# Substitutions in a minibinder against an IS200-like transposase domain

How do you fit a small protein to a surface that mixes lysines and arginines with scattered carboxylates, aromatic rings and stretches of β-strand? Charged groups give up water when an interface forms, so each needs a suitable partner in return. That was the problem posed by this site on a Transposase IS200-like domain-containing protein from Verrucomicrobiota.

Target sequence: MAEPPRLPAILLPWEQSIIYFVTICVKDRRKVLATPEVFDAIKATISQLRKWHVLAGVIMADHVHWVVSPVDDRDLSVGDFSHGFKRLLRQRLDPQSWEWQRGCFDRLLRSDDNLRSKWIYVKDNPVRHGLVHKAEDWPYYLDFINEADRGSCQLPLQRERLQFRGVGGR

Starting 70-residue minibinder: MSDKKMLMIVKPEPLPDGTVRLNITVNPSDEMDDLAEEVFRDLVSELDERGVPVSDVEATFKDLTPEDVQ

The predicted pose of the binder on its target:
């Protein structure tokens, strides 16, 4: 029986795992992100994040998708992730003529099946948009889900969403 | 397109810093995630231009009925 690749630990029935799918958008749909320069800056920015595990991401021309989990602070919000990412990336780039759209779109992923299914769907965005024939031909993505055991990543205990307790947890 | 029911509820919530949180309720699916994302992108931009800055979006996924969107 083949063992699956190690993923970040997700304790069923999902009470101890907090994984978010996050979308951060460039204002006015400006197509400014999908370049080697910006991608290099994005990789450097992600490596600076100490409070978040970045499990995967796809950088499109005018928005970016992230799959993330808090390292150990269950009170962190997705807004904190989004704000930190935007600020640190902006510090690494020369002055730009474009702006981030305020806020972000996010969804709590409740299980390994949801994580795997969502990532498969999201990784295919460049194919669905006709940019490449195979997802692996798109150069601007990060996929640590199949390398999730590197550093013994254990997802933090599940928390209600800090911004809106009665909505996002269910 | 004719009689298709709304699959999304958007409720603004004012925040202490003078911005707004959009509370979006949608049916669960990848396609509805995409639709909610598109609504987020267009509506946030439109509200920002009208002086109603949106700083956050919260999404809830459940099976909506026509009564839910009255």
């Amino acid at each position: 029986m083949a063992e699956p690749p190690r993923l970040p630990a997700i304790l069923l029935p999902w009470e101890q795992s907090i994984i978010y799918f996050v979308t951060i958008c460039v204002k006015d749909r400006r197509k400014v992100l999908a370049t080697p320069e910006v991608f290099d800056a994005i990789k450097a920015t992600i490596s600076q994040l100490r409070k978040w595990h970045v499990l995967a991401g796809v950088i499109m021309a005018d928005h970016v998708h992230w799959v993330v989990s808090p390292v150990d602070d269950r009170d962190l919000s997705v807004g904190d992730f989004s704000h930190g990412f935007k600020r640190l990336l902006r510090q690494r780039l020369d002055p730009q003529s474009w702006e981030w759209q305020r806020g972000c779109f996010d969804r709590l992923l409740r299980s390994d099946d949801n994580l795997r299914s969502k990532w498969i769907y999201v990784k295919d965005n460049p194919v669905r948009h006709g940019l490449v024939h195979k997802a692996e031909d798109w150069p601007y993505y990060l996929d640590f889900i199949n390398e999730a055991d590197r550093g013994s990543c254990q997802l933090p205990l599940q928390r209600e969403r800090l911004q809106f307790r009665g909505v996002g947890g269910r | 397109m004719s009689d298709k029911k709304m699959l999304m509820i958007v409720k603004p919530e004012p925040l202490p810093d003078g911005t707004v949180r959009l509370n979006i309720t949608v049916n669960p699916s990848d396609e509805m995630d995409d639709l909610a994302e598109e609504v987020f992108r267009d509506l946030v931009s439109e509200l920002d231009e009208r002086g109603v800055p949106v700083s956050d979006v919260e999404a809830t996924f459940k099976d909506l009925t026509p009564e839910d969107v009255q």

All structures and binding effects here were computed, and none was tested experimentally. The binder faced the target mainly through its first helix and third strand. Each step was compared with the baseline, meaning the best design up to that point.

## Step 1: R41D

Swapped into the starting design, R41D impaired predicted binding. Arg41, on the binder's helix, had rested against target Cys25 and Arg29 and formed a salt bridge with target Asp62. The variant could not be placed reliably. A short acid would plausibly lose that packing and repel Asp62.

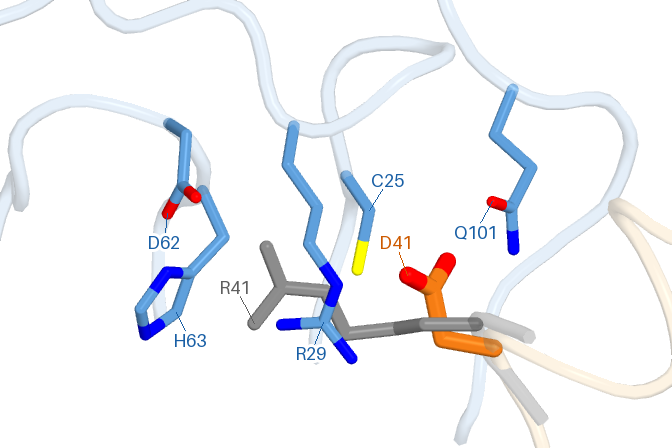
R41D overlaid on the earlier pose, with the old side chain gray, the new one orange, and target Cys25, Arg29, Asp62, His63 and Gln101 blue. In every panel, a dashed line is a polar contact in that particular model; the text follows the consensus of the predictions, so the two can differ.

## Step 2: S45D+V57T

Under S45D+V57T, the modelled interaction was favoured, and the pair became the baseline. Helix residue Ser45 had only grazed the target, whereas Asp45 formed a salt bridge with target Lys27 and hydrogen bonds to target Gln101 and the Asp28 backbone. These probably outweighed the nearby Asp28 charge and binder Phe40's lost contacts with target Cys25 and Gly103. Strand position 57 touched lightly before and after, but neither substitution was tested alone.

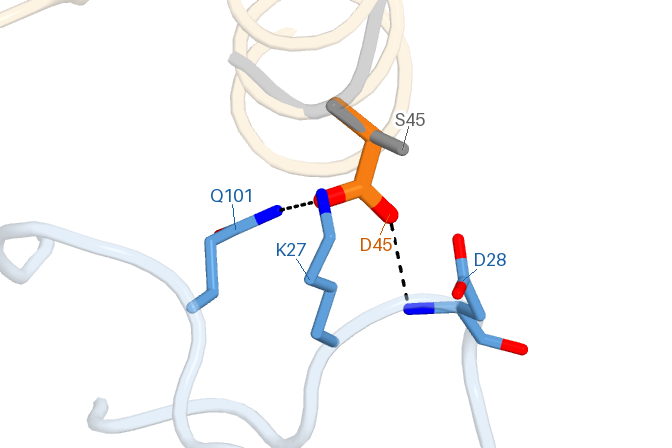
S45D with target Lys27, Asp28 and Gln101.

## Step 3: E38D

E38D kept predicted affinity at about baseline and was not retained. Both acids reached from the helix to form a salt bridge with target Arg29, suggesting that this pairing tolerated a shorter side chain.

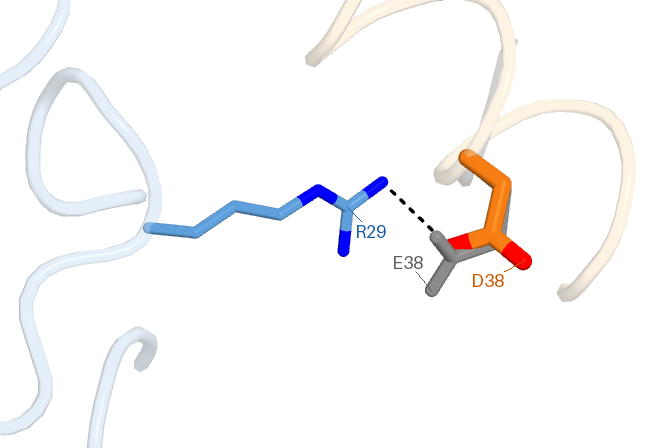
E38D beside target Arg29.

## Step 4: E37R+D45V

Introducing E37R+D45V severely impaired predicted binding, and no dependable pose emerged. In the baseline helix, Glu37 had lain against target Thr23 and Asp45 had paired with target Lys27. Removing two acids and adding a cation probably suited this basic surface poorly, though the blame could not be divided.

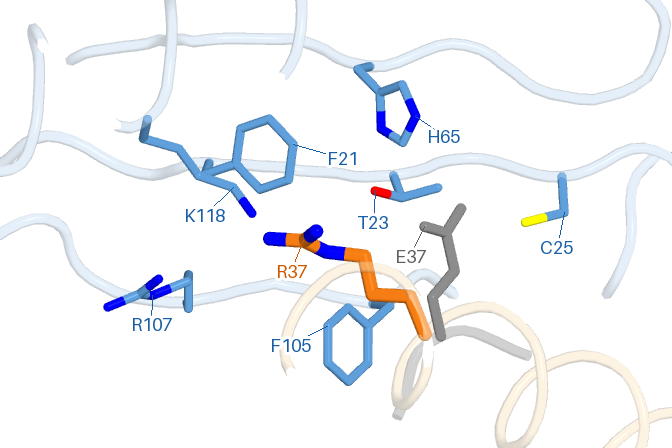
E37R overlaid on the earlier pose, among target residues including Thr23, His65, Phe105 and Arg107.

## Step 5: D30P+R41I

With D30P+R41I, the computed interaction was disfavoured and the binder's placement became uncertain. Binder Asp30 had paired with target Lys118 and leaned on target Tyr121, while binder Arg41 had hydrogen-bonded to target His63 and the Asp62 backbone. Neither replacement could supply those polar side-chain contacts, so either might have contributed.

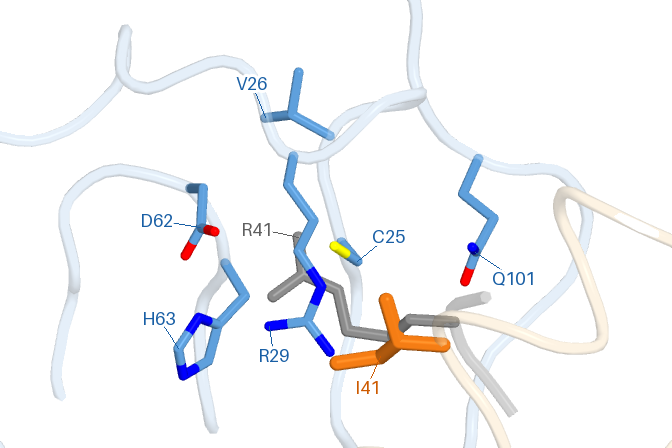
R41I with target residues including Cys25, Arg29, Asp62 and His63.

## Step 6: R41K

Relative to the baseline, R41K lowered predicted affinity. Lysine kept the salt bridge to target Asp62 and the hydrogen bond to target His63, but lost the bond to the Asp62 backbone. Positive charge alone was apparently insufficient: arginine's flat guanidinium can donate hydrogen bonds across a wider span than lysine's single amine.

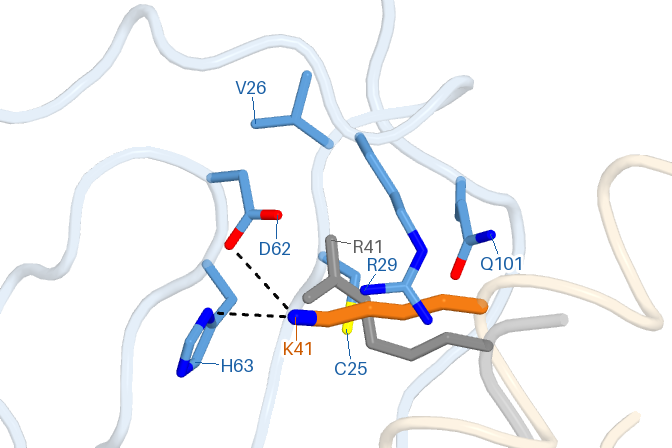
R41K with target residues including Cys25, Asp62 and His63.

## Step 7: D30T+P53K

Placed in the baseline, D30T+P53K weakened modelled binding. Thr30 lost the aspartate's contacts with target Lys118 and Tyr121. In a binder loop, Lys53 lay against target Arg102 as proline had, but now carried a like charge. Either change could have hurt, and new hydrogen bonds from the binder's strand to target Cys104 and Arg110 did not compensate.

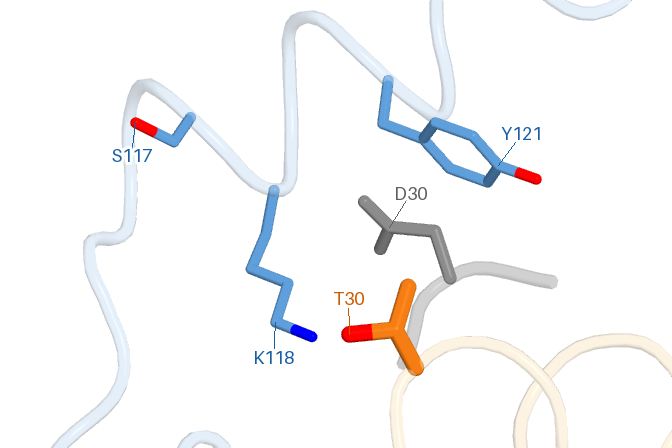
D30T near target Ser117, Lys118 and Tyr121.

## Step 8: F40G

Under F40G, the predicted interaction was favoured, and glycine was carried forward. Helix residue Phe40 had sat against target Cys104 and Phe105, while glycine only brushed Phe105. Elsewhere, binder Ala59 gained a backbone-to-backbone hydrogen bond with target Asp106, and binder Glu58 came near that same acid. Glycine usually costs both packing and helix stability, but removing the ring may have let the strand settle closer.

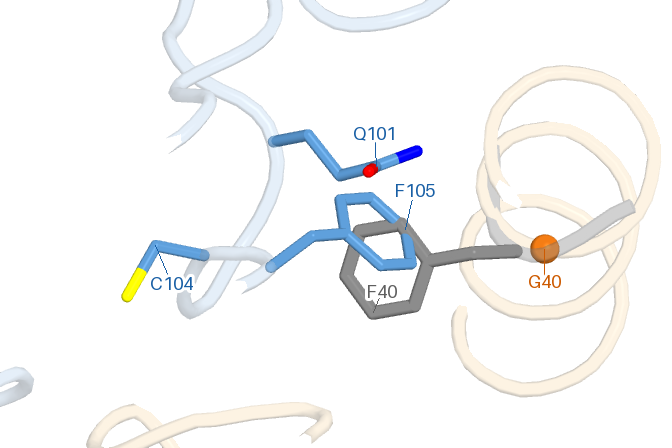
F40G with target Gln101, Cys104 and Phe105.

## Step 9: E38G+R41M

Against the new baseline, E38G+R41M lowered computed affinity. Gly38 gave up the salt bridge to target Arg29. Met41 still touched target Cys25 and Arg29, but lost the salt bridge to target Asp62 and the hydrogen bonds to the Val26 and Asp62 backbones. Nonpolar contact seemed a poor replacement, although the two effects were not separated.

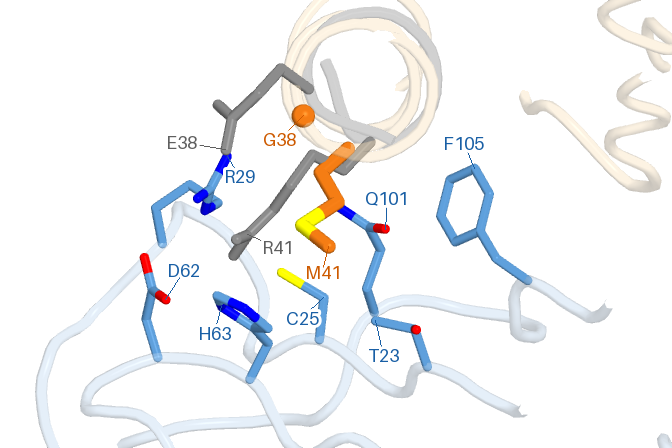
E38G+R41M with target residues including Cys25, Arg29, Asp62 and His63.

## Step 10: R41K+D63E

Swapping in R41K+D63E sharply impaired predicted binding. Of the arginine's network, Lys41 retained only the contact with target Cys25. Binder loop position 63 had no persistent target contact with either acid. Step 6 made lysine the likelier cause, but the larger penalty could have reflected the changed baseline or D63E.

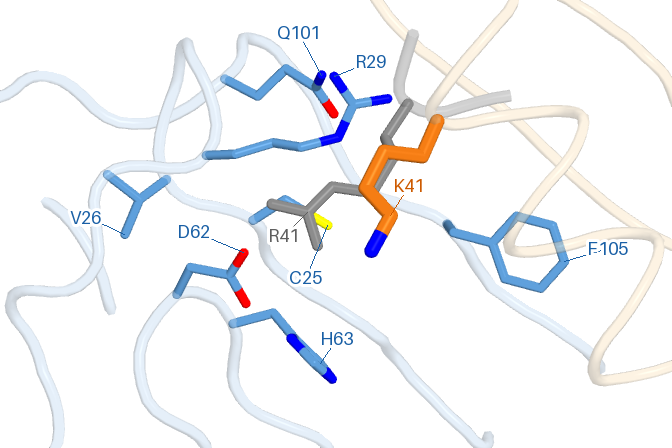
R41K with target residues including Cys25, Val26, Asp62 and Phe105.

## Step 11: T60R

With T60R, the modelled interaction was essentially unaffected, so threonine stayed. Strand residue Thr60 had made no lasting contact, whereas Arg60 reached target Asp106 and formed a salt bridge. Desolvating and ordering a long side chain may have cancelled the benefit.

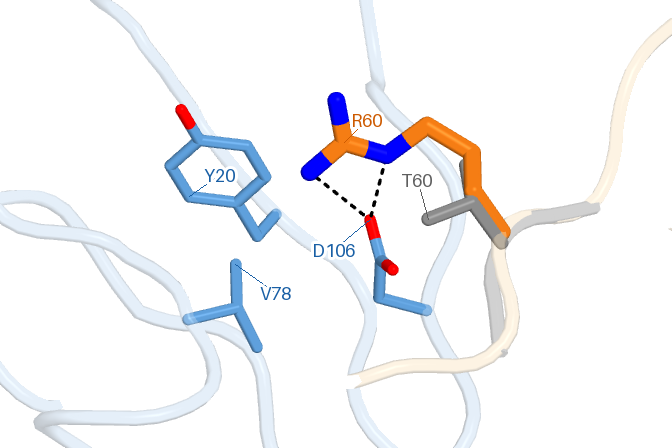
T60R with target Tyr20, Val78 and Asp106.

## Step 12: D30I+D33Q

Compared with the baseline, D30I+D33Q reduced predicted affinity. Ile30 still touched target Tyr121 and Gln33 still touched target Arg107, but their salt bridges to target Lys118 and Arg107 were gone. The binder also shifted, losing the backbone bond between its Ala59 and target Asp106. Neutralising this end of the helix probably loosened its hold on the basic patch.

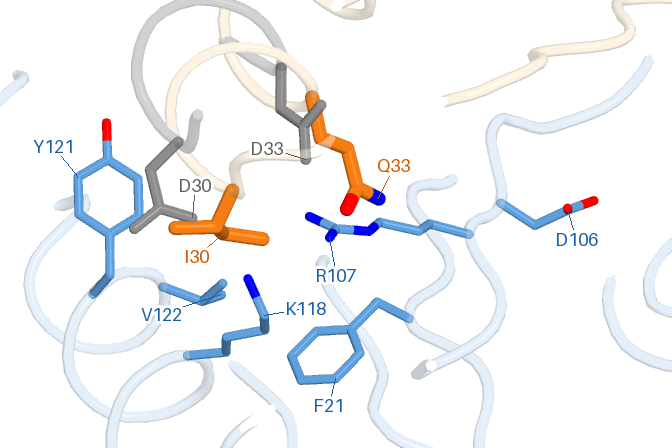
D30I+D33Q with target residues including Arg107, Lys118 and Tyr121.

## Step 13: E58R

Introduced into the baseline, E58R greatly boosted predicted binding and was kept. Strand residue Glu58 had held a negative charge near target Asp106, and arginine turned that into a salt bridge. Relieving a repulsion while adding an attraction could explain the contrast with T60R, which had left Glu58 in place. Binder Asp48 also gained a salt bridge to target Arg102, while binder Asp30 lost its bridge to target Lys118.

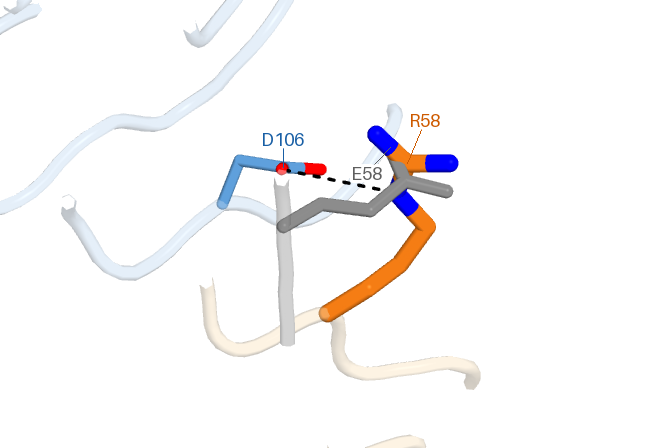
E58R beside target Asp106, with the old binder overlaid on the new pose.

## Step 14: T57L

Under T57L, the computed interaction was disfavoured. Both residues made backbone hydrogen bonds with target Cys104 and Asp106 and rested on target Phe105, so the contacts did not explain the loss. Leucine is larger and lacks threonine's β-branching, which may have suited the strand less well.

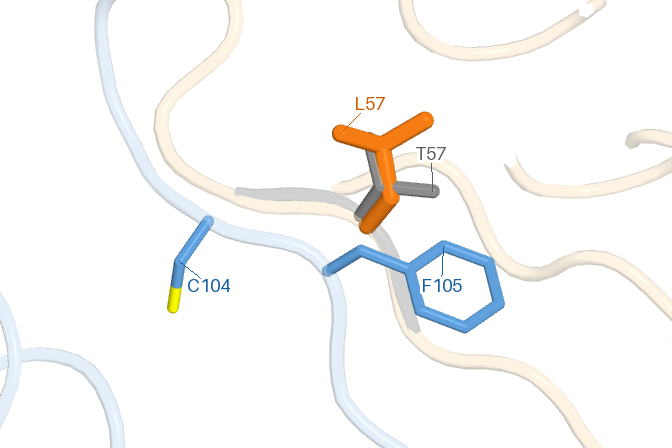
T57L with target Cys104 and Phe105.

## Step 15: A59L

A59L left predicted affinity near baseline and was not adopted. Like alanine, leucine lay against target Phe105 and Arg107 and kept the strand's backbone bond to target Asp106. Binder Arg41 gained contact with Phe105 as binder Ala36 lost it, so the extra bulk seemed mostly to redistribute packing.

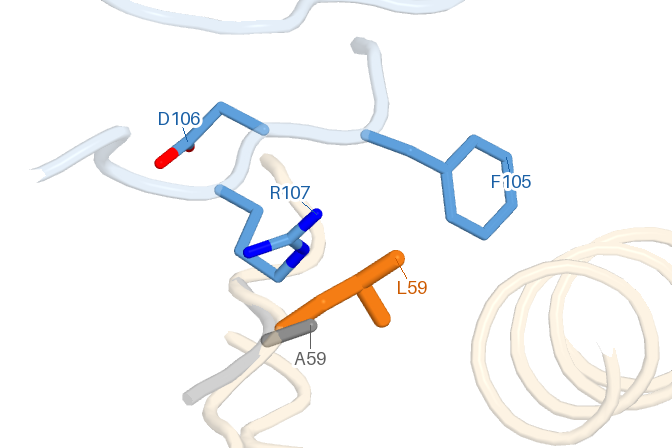
A59L with target Phe105, Asp106 and Arg107.

## Step 16: T57V

Swapped into the baseline, T57V did not appreciably alter modelled binding, and threonine remained. Valine preserved the backbone bonds to target Cys104 and Asp106 and the contact with target Phe105. Together with T57L, this suggested that a compact β-branched shape mattered more than the hydroxyl. It also pointed to S45D as the likelier contributor in step 2, albeit in a different background.

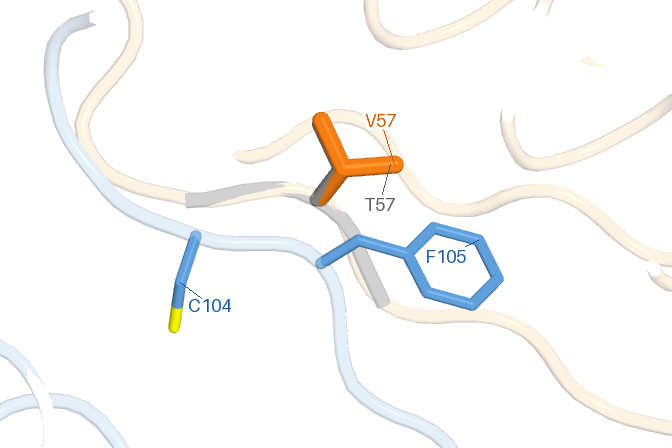
T57V with target Cys104 and Phe105.

## Step 17: D30I

With D30I alone, the predicted interaction was strongly disfavoured. Asp30 had rested on target Tyr121, which isoleucine hardly reached. Along the helix, Asp33 lost its salt bridge to target Lys118 and its packing against target Arg107, and Asp45 lost its bridge to target Lys27. Aspartate often stabilises the start of a helix, so it may have helped position these other acids.

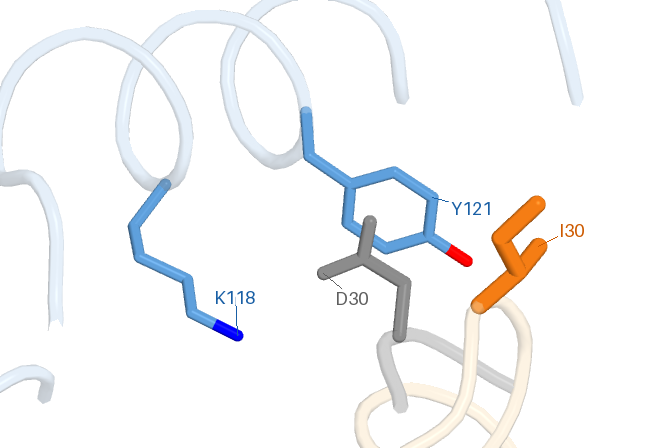
D30I with target Lys118 and Tyr121.

## Step 18: E37D+V44P

Relative to the baseline, E37D+V44P greatly lowered expected affinity. Asp37 kept the contacts with target Thr23 and Phe105, and Pro44 still touched target Gln101. However, binder Asp34, Glu38 and Arg41 lost polar links to target Tyr121, Arg29 and Val26, respectively, despite new salt bridges elsewhere. Proline lacks a backbone NH and may have distorted the helix, though the shorter acid could also have contributed.

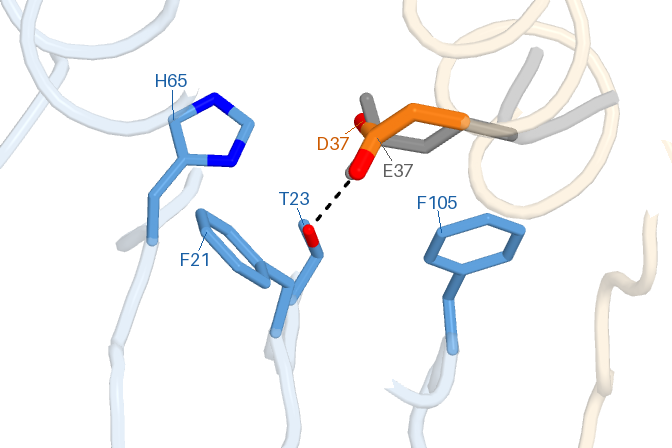
E37D with target Phe21, Thr23, His65 and Phe105.

## The resulting design: F40G+S45D+V57T+E58R

The best design overall came from step 13, with predicted binding far better than that of the start.

Final sequence: MSDKKMLMIVKPEPLPDGTVRLNITVNPSDEMDDLAEEVGRDLVDELDERGVPVSDTRATFKDLTPEDVQ

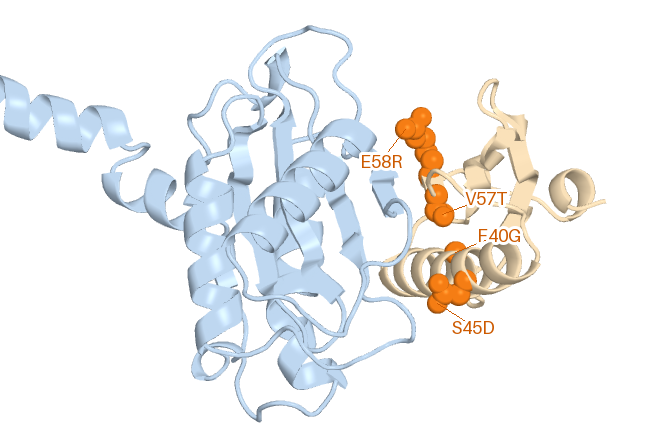
The final complex, with the target pale blue, the binder pale orange, and the side chains that differ from the start as orange spheres.

## What this target wants from a binder

The predictions favoured an acidic helix facing the target's basic residues. Binder Asp33 paired with target Arg107 and Lys118, Glu38 and Asp42 with target Arg29, Asp45 with target Lys27, and Asp48 with target Arg102. Either acid served at position 38. Every variant that replaced binder Asp30, beside target Tyr121, fared worse. So did every variant that replaced binder Arg41, which engaged both the charge of target Asp62 and nearby backbone groups.

On the binder's strand, the models favoured backbone pairing with target Cys104 and Asp106, threonine or valine at 57, and arginine at 58. Position 59 accepted alanine or leucine against target Phe105, and glycine was preferred to phenylalanine at helix position 40.

The predictions argued against isoleucine at 30, even the conservative lysine at 41, leucine at 57 and glutamate at 58. Paired substitutions also cautioned, less specifically, against stripping acids from the helix or placing proline within it. An added contact did not guarantee a predicted gain, and the largest improvement came where a like-charge pair became a salt bridge.